User: The target is a gammaproteobacterial protein containing a signal transduction histidine kinase dimerisation/phosphoacceptor domain, and the sequence may cover just one domain. Where does this nanobody sit on it?

Target: MAIASAVRALLHELATPLTVLMSASDILHNRTPDVIQQSLDELRDISHQFGREVVELRTNLPNRIDQQSAVQAAAQIQQWVTDRQRHAIRLAELVGEIQAAAIHLPEPLLDKLLNQSLFGGLSELERVLSRLATLQAGDLESFE

Starting nanobody: EVQLVESGGGLVQAGGSLRLSCVASGITVEGALMAWYRQPPGNERDWVATILGTLIAYADSVKGRFTVSRDNAKNTLYLQMNSLEPEDTATYYCWDQESNIWGQGTLVTVSS

Folding the sequences together gives this model.
């Protein structure tokens, strides 16, 4: 129970950076040139799809796990993260491209939305994915 | 005080290689979100690559030719540039996200 709850909490931690990425892209969308708007749309779409995939994984995680199932579940979570590396890399590409193209925005908006929200969200996303990628079977086993 | 100092630029023939260094002080490069940008002569600054932990992303124009790495003991970020083309000619800048500090740049000139 406690181990499964800790993993569910870690999966829940992905919600905040994905929400931040979507919210910042929505705010920037109406303040930027058309070429940046396409990148913001893709950023939002990937972040939204990623969020749905997180909910699906969390929903399918059992509340109690024996030792055999914990080995398989840990491997499944690690594979799930591996399969999403393309999403994380693409988000990083988009944020980098948006920063380069958004140089004409007022400096306070650049600092708040680009540096704190987009890059900060990306940084937190990577932190949580790295934790999930290193899960072991013992991290998932139930205690009584 | 955060400072980033790029070096390693120079004149190189097309097809050649260079390794750029970005020595950081006032921040720790380990775990930092850092990036390389470049500014071609007379043009706007372009994004080249970003490194954050194990996540590394590259612009399409440099994928397969450029590699970002870091040496935590020397507090240094590297950009290894292989198979250089004349269109890679630019001033290359290192950037740190947390401080929003840029280096002074190092010029790379690729001759045909």
């Amino acid at each position: 129970m406690a181990i499964a709850s800790a993993v569910r909490a870690l999966l829940h931690e992905l919600a905040t950076p994905l929400t931040v990425l979507m919210s910042a892209s929505d705010i920037l969308h109406n303040r930027t040139p058309d070429v940046i708007q396409q990148s913001l749309d893709e950023l939002r779409d990937i972040s939204h799809q990623f969020g749905r995939e997180v909910v699906e994984l969390r929903t399918n995680l059992p509340n109690r796990i024996d030792q055999q199932s914990a080995v398989q579940a840990a491997a499944q979570i690690q594979q799930w993260v591996t399969d999403r590396q393309r999403h994380a890399i693409r988000l990083a590409e988009l944020v980098g491209e948006i920063q380069a193209a958004a140089i004409h925005l007022p400096e306070p908006l650049l600092d708040k939305l680009l540096n704190q929200s987009l890059f900060g969200g990306l940084s937190e996303l990577e932190r949580v994915l790295s934790r999930l990628a290193t899960l072991q079977a013992g991290d998932l086993e139930s205690f009584e | 005080e955060v400072q980033l100092v790029e070096s390693g630029g120079g004149l190189v023939q097309a097809g050649g290689s260079l390794r750029l260094s970005c020595v950081a002080s006032g921040i720790t490069v380990e775990g930092a979100l850092m990036a390389w940008y470049r500014q071609p002569p007379g043009n706007e600054r372009d994004w080249v690559a970003t490194i954050l932990g194990t996540l590394i992303a590259y612009a399409d124009s440099v994928k397969g030719r450029f590699t970002v790495s870091r040496d935590n003991a020397k507090n240094t970020l590297y950009l290894q540039m292989n198979s250089l083309e004349p269109e890679d000619t630019a001033t290359y800048y290192c950037w740190d996200q947390e401080s929003n500090i840029w280096g002074q740049g190092t010029l790379v000139t690729v001759s045909s």

Advisor: It sits on a largely helical surface that includes target Ala88 to Ala100 and Asn115 to Glu126. Every structure and outcome discussed here is computed, not measured. Numbering is sequential along each chain, with no antibody scheme.

User: What does Leu55→Met/Ala57→His do in the binder's CDR2?

Advisor: Leu55 rests against target Ala88 and Glu126, and Ala57 against target Ala92. Predicted affinity decreases sharply, and no reliable binding pose emerges. Histidine may crowd the helix, but the edits' effects cannot be separated.

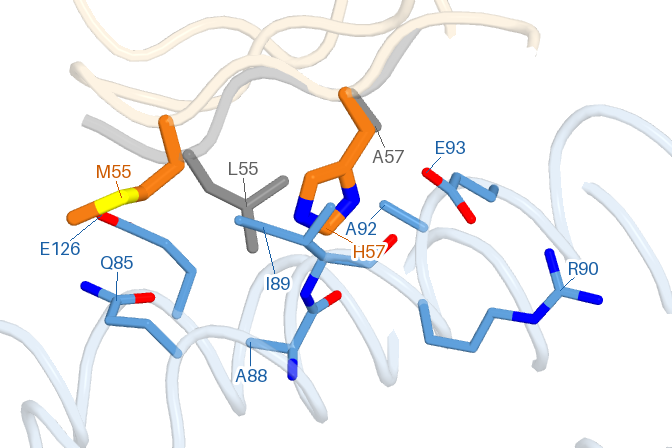
Leu55→Met/Ala57→His is overlaid on the earlier pose, with old side chains gray, new ones orange, and target residues including Ala88, Ala92 and Glu126 blue. In every panel, a dashed line is a polar contact in that particular model; a bond that most other predictions lack is treated as absent in the text.

User: What about Gln97→Glu in CDR3?

Advisor: Gln97 hydrogen-bonds with target Asn115 and touches target Phe119. The edit is expected to reduce affinity greatly, leaving the pose uncertain. Glutamate keeps the shape, so its charge or the lost amide donor may be responsible.

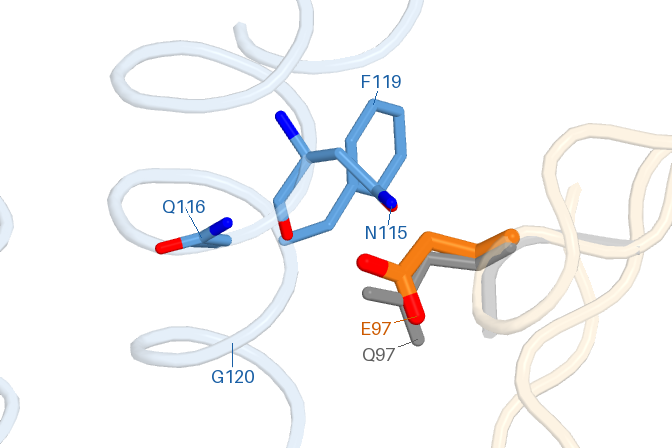
Gln97→Glu is overlaid on the earlier pose near target Asn115 and Phe119.

User: And Leu52→Ile in CDR2?

Advisor: Leu52 lies against target Leu122, Ser123 and Glu126. The swap is predicted to be neutral and is not kept. Isoleucine loses Ser123 but retains the other partners, which apparently suffices.

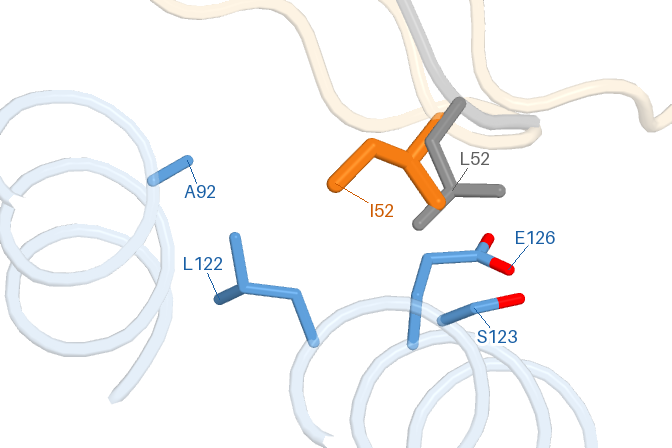
Leu52→Ile is shown with target Leu122, Ser123 and Glu126.

User: How does Gln97→Leu fare?

Advisor: This replaces the amide beside target Asn115 and Phe119. It is expected to hurt badly, and the binder cannot be placed with confidence. Leucine's side chain cannot hydrogen-bond, which may explain the loss.

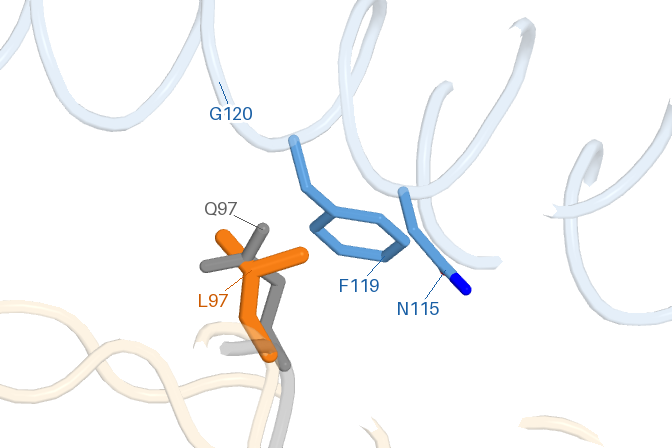
Gln97→Leu appears beside target Asn115 and Phe119.

User: And Gln97→Ile?

Advisor: The same glutamine contacts, target Asn115 and Phe119, are at stake. Predicted affinity decreases steeply, with no dependable pose. A differently branched hydrocarbon seems no better a substitute for the amide.

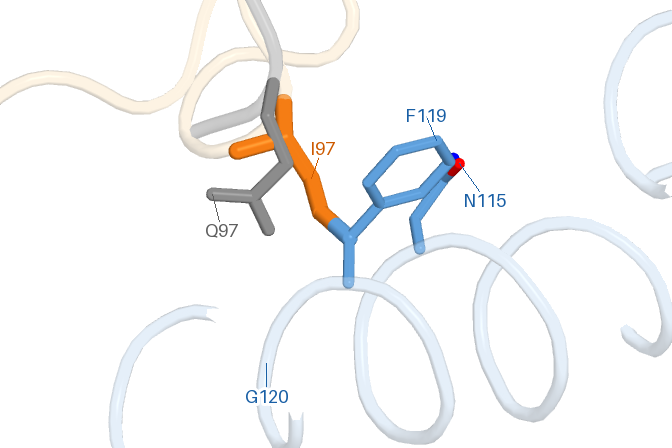
Gln97→Ile is drawn with target Asn115, Phe119 and Gly120.

User: What happens with Thr54→Ser/Gln97→Phe?

Advisor: Thr54 in CDR2 only grazes target Glu126 and Ser130, while Gln97 engages target Asn115 and Phe119. This candidate is predicted to be strongly deleterious, and its pose is unresolved. The earlier results cast suspicion on phenylalanine, though neither edit is isolated.

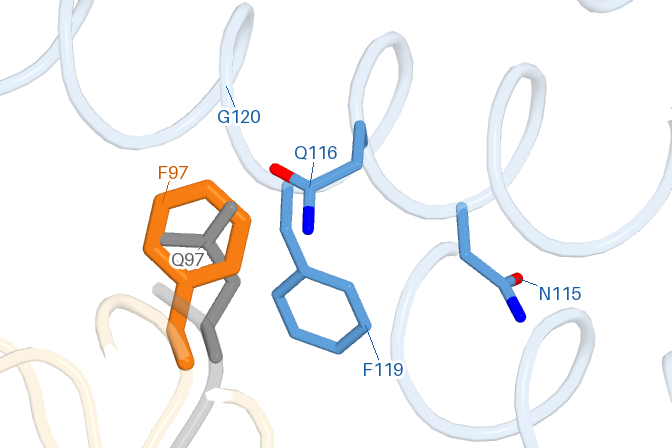
The Gln97→Phe edit is shown near target Asn115 and Phe119.

User: And Tyr58→Phe/Gln97→Phe?

Advisor: Tyr58 in CDR2 brushes target Glu93, and Gln97 meets target Asn115 and Phe119. The pair is expected to reduce affinity and yields no trustworthy pose. Losing glutamine is again a plausible cause, but the missing tyrosine hydroxyl could also matter.

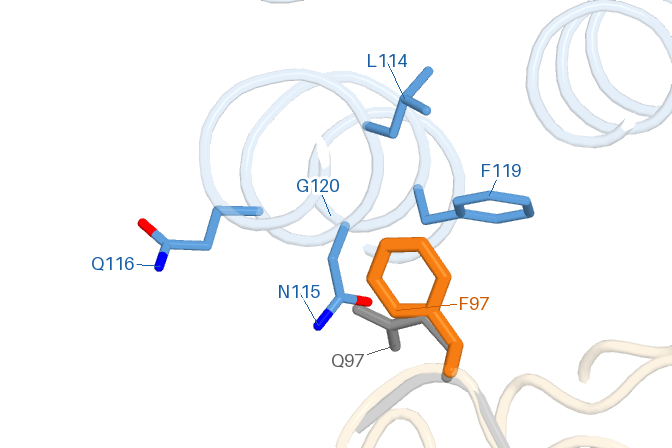
Gln97→Phe is overlaid on the earlier pose near target Leu114, Asn115 and Phe119.

User: What does Ala57→Thr do?

Advisor: Alanine's methyl group sits against target Ala92. Predicted affinity decreases greatly, and the binder's placement becomes uncertain. There may be no room for a branched side chain so close to the helix.

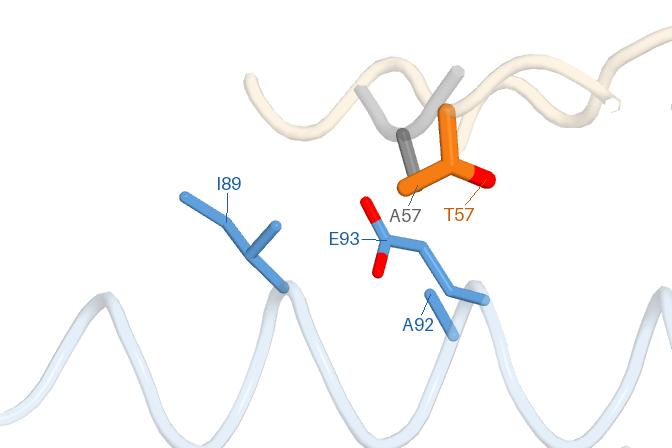
Ala57→Thr is shown with target Ile89, Ala92 and Glu93.

User: How about Leu55→Ala?

Advisor: Leu55 spans target Ala88 and Glu126. Shortening it is expected to hurt severely, and no clear pose remains. A methyl group probably cannot bridge those two helical stretches.

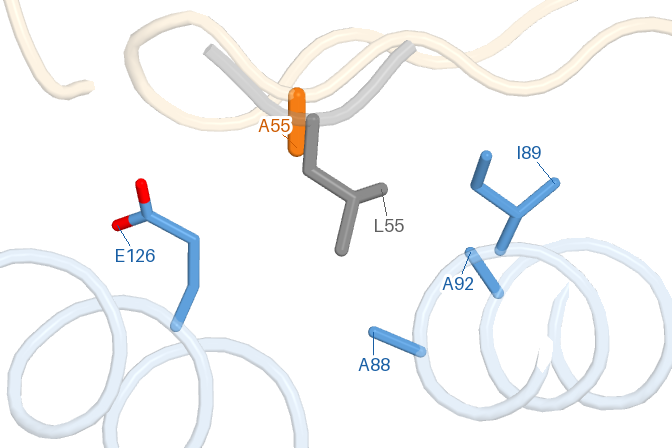
Leu55→Ala is overlaid on the earlier pose near target Ala88 and Glu126.

User: And Leu52→Phe?

Advisor: The leucine contacts target Leu122, Ser123 and Glu126. This edit is expected to enhance affinity, and the candidate replaces the starting nanobody as the best design so far. Phe52 gives up Ser123, keeps Leu122 and Glu126, and reaches target Ala88 and Ala92, suggesting that the ring fills space between the helices. Meanwhile, binder Leu55 shifts from target Ala88 to Gln85, and binder Gln97 loses its hydrogen bond to the backbone of target Asn115.

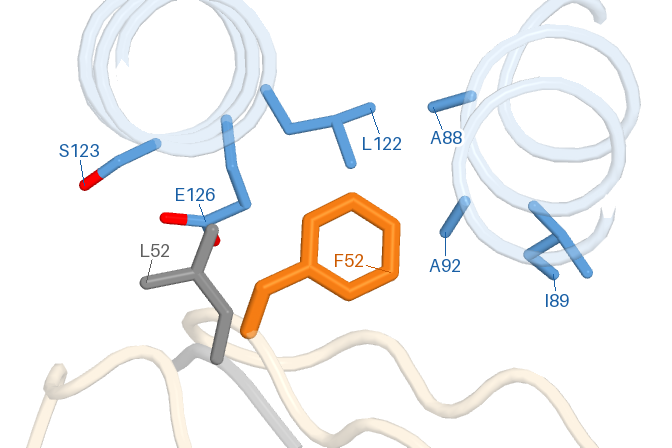
Leu52→Phe appears among target Ala88, Ala92, Leu122 and Glu126.

User: On that design, what does Ala57→Leu do?

Advisor: Ala57 now touches target Ala92 and Glu93. Leucine is predicted to be highly deleterious, with no convincing pose. As with threonine, the likely problem is too much bulk in a tight space.

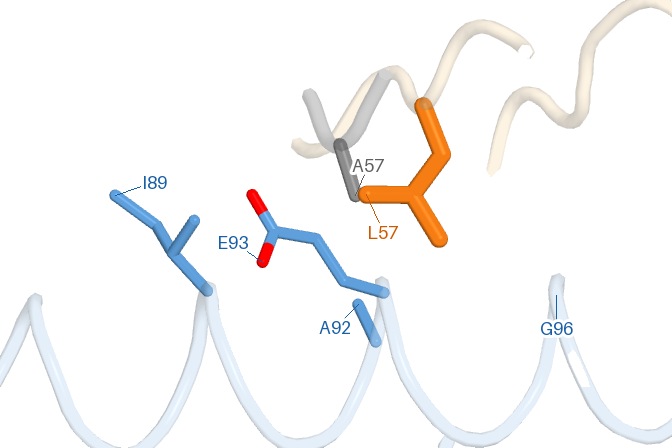
Ala57→Leu is drawn beside target Ala92, Glu93 and Gly96.

User: What about Phe52→Pro/Ile56→Phe?

Advisor: Phe52 contacts target Ala88, Ala92, Leu122 and Glu126, whereas Ile56 hardly reaches target Ile89. Predicted affinity decreases sharply, and the new contacts cannot be assigned. Proline could remove packing or distort CDR2, and the new ring might also interfere.

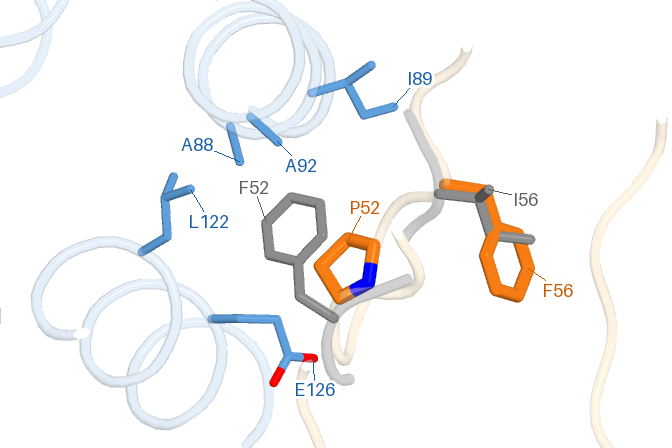
Phe52→Pro/Ile56→Phe is overlaid on the earlier pose near target Ile89, Leu122 and Glu126.

User: And Leu33→Tyr in CDR1?

Advisor: Leu33 currently meets target Phe119, Leu122 and Ser123. Predicted affinity increases, so tyrosine is carried forward. Tyr33 retains Phe119 and Leu122, while binder Phe52 loses target Ala88. An aromatic ring may fit this hydrophobic patch better, though the contacts alone do not explain the gain.

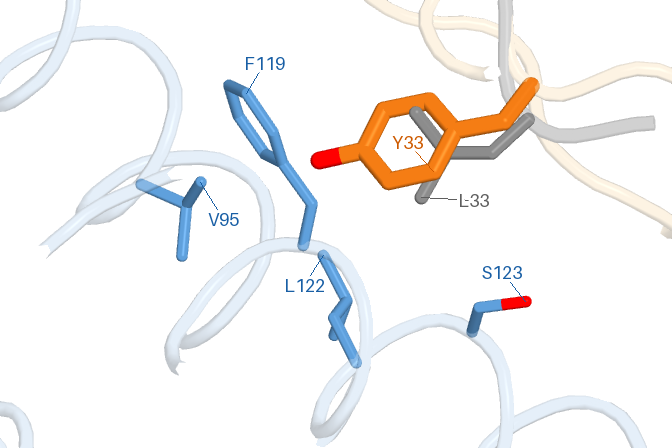
Leu33→Tyr is shown with target Val95, Phe119 and Leu122.

User: How does Phe52→Leu/Thr54→Ser fare?

Advisor: Phe52 now leans on target Leu122 and Glu126, and the backbone of Thr54 hydrogen-bonds to that glutamate. The pair is predicted to be beneficial, giving a new best design so far. Leu52 keeps both partners and regains target Ser123, while Ser54 preserves the backbone bond. With Tyr33 present, a ring at 52 may no longer be useful, or serine may supply the gain; neither edit can be credited alone.

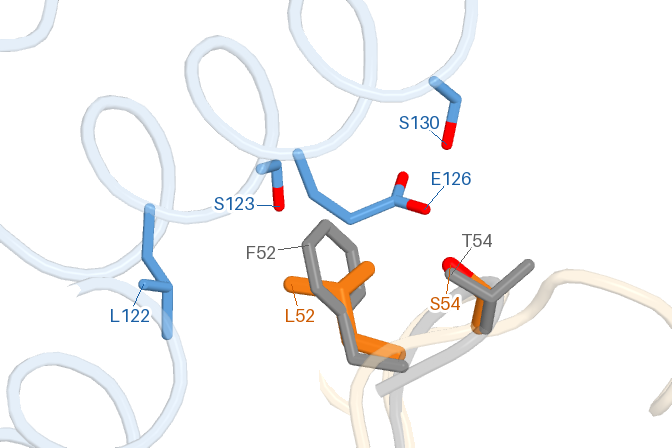
Phe52→Leu/Thr54→Ser appears with target Leu122, Ser123, Glu126 and Ser130.

User: What does Ser54→Leu do?

Advisor: Ser54 bonds to target Glu126 through its backbone. Predicted affinity is essentially unchanged, and serine stays. Leucine makes the same bond, which probably explains the tolerance.

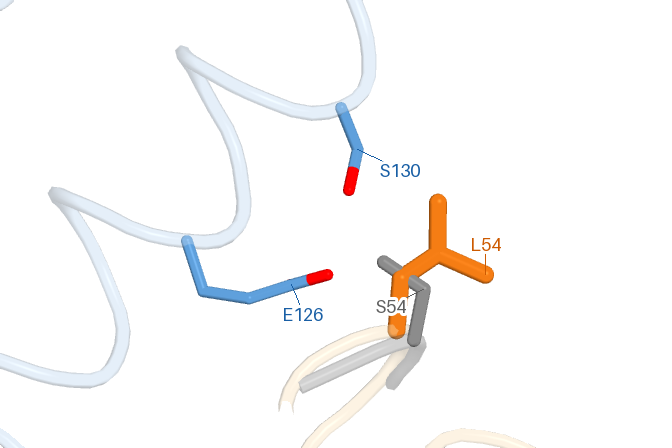
Ser54→Leu is drawn near target Glu126 and Ser130.

User: And Tyr33→Val?

Advisor: Tyr33 rests on target Phe119 and Leu122. The edit is expected to reduce affinity greatly and is not kept. Valine only skims target Phe119 and Ser123, probably being too short to cover the patch. Elsewhere, binder Glu44 loses a hydrogen bond to target His104, binder Asp60 approaches the like-charged target Glu93, and binder Trp102 gains contact with target Ile103.

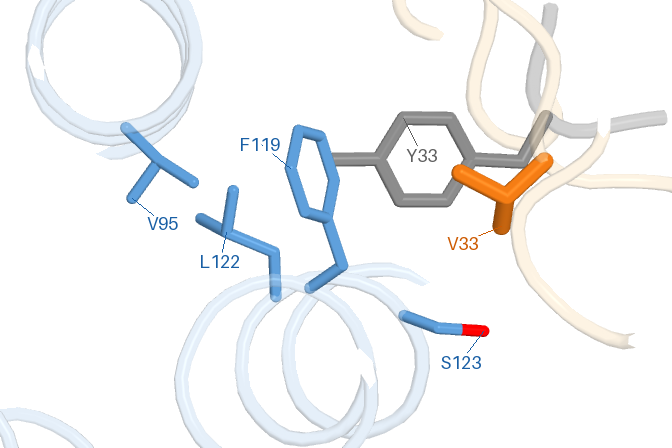
Tyr33→Val is shown with target Phe119, Leu122 and Ser123.

User: Which design is best overall?

Advisor: It is the starting nanobody with Leu33→Tyr/Thr54→Ser, position 52 having returned to leucine. Its predicted affinity is far higher than at the start, and its interface is modelled with confidence.

Final design: EVQLVESGGGLVQAGGSLRLSCVASGITVEGAYMAWYRQPPGNERDWVATILGSLIAYADSVKGRFTVSRDNAKNTLYLQMNSLEPEDTATYYCWDQESNIWGQGTLVTVSS

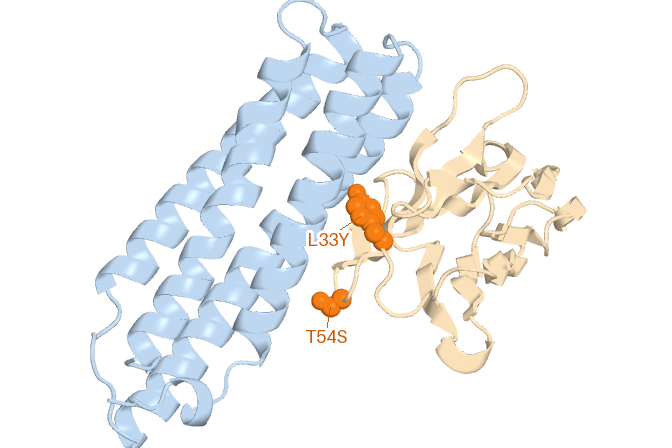
The final complex shows the target in pale blue and the binder in pale orange, with the Leu33→Tyr/Thr54→Ser side chains as orange spheres.

User: What does this target want from a binder?

Advisor: The predictions favor hydrophobic cover for target Phe119 and Leu122, with tyrosine at binder position 33 and leucine, isoleucine or phenylalanine at 52, where the preference may depend on neighbors. They also favor leucine's reach at 55 and a small alanine at 57. Position 54 bonds through its backbone and accepts serine or leucine. Glutamine is preferred at 97, although in the final model it only contacts target Phe119, so hydrogen bonding may not be the whole reason.

Unedited residues complete the modelled interface. Binder Tyr37 and Glu44 hydrogen-bond to target Gln99 and His104, respectively, and binder Lys63 forms a salt bridge with target Glu93. Binder Trp47 covers target Glu93, Gly96 and Glu97, while binder Trp95 lies against target Gln99 and Phe119.

The predictions argue against shrinking binder positions 33 or 55, enlarging 57, making 97 acidic or hydrophobic, and pairing proline at 52 with phenylalanine at 56.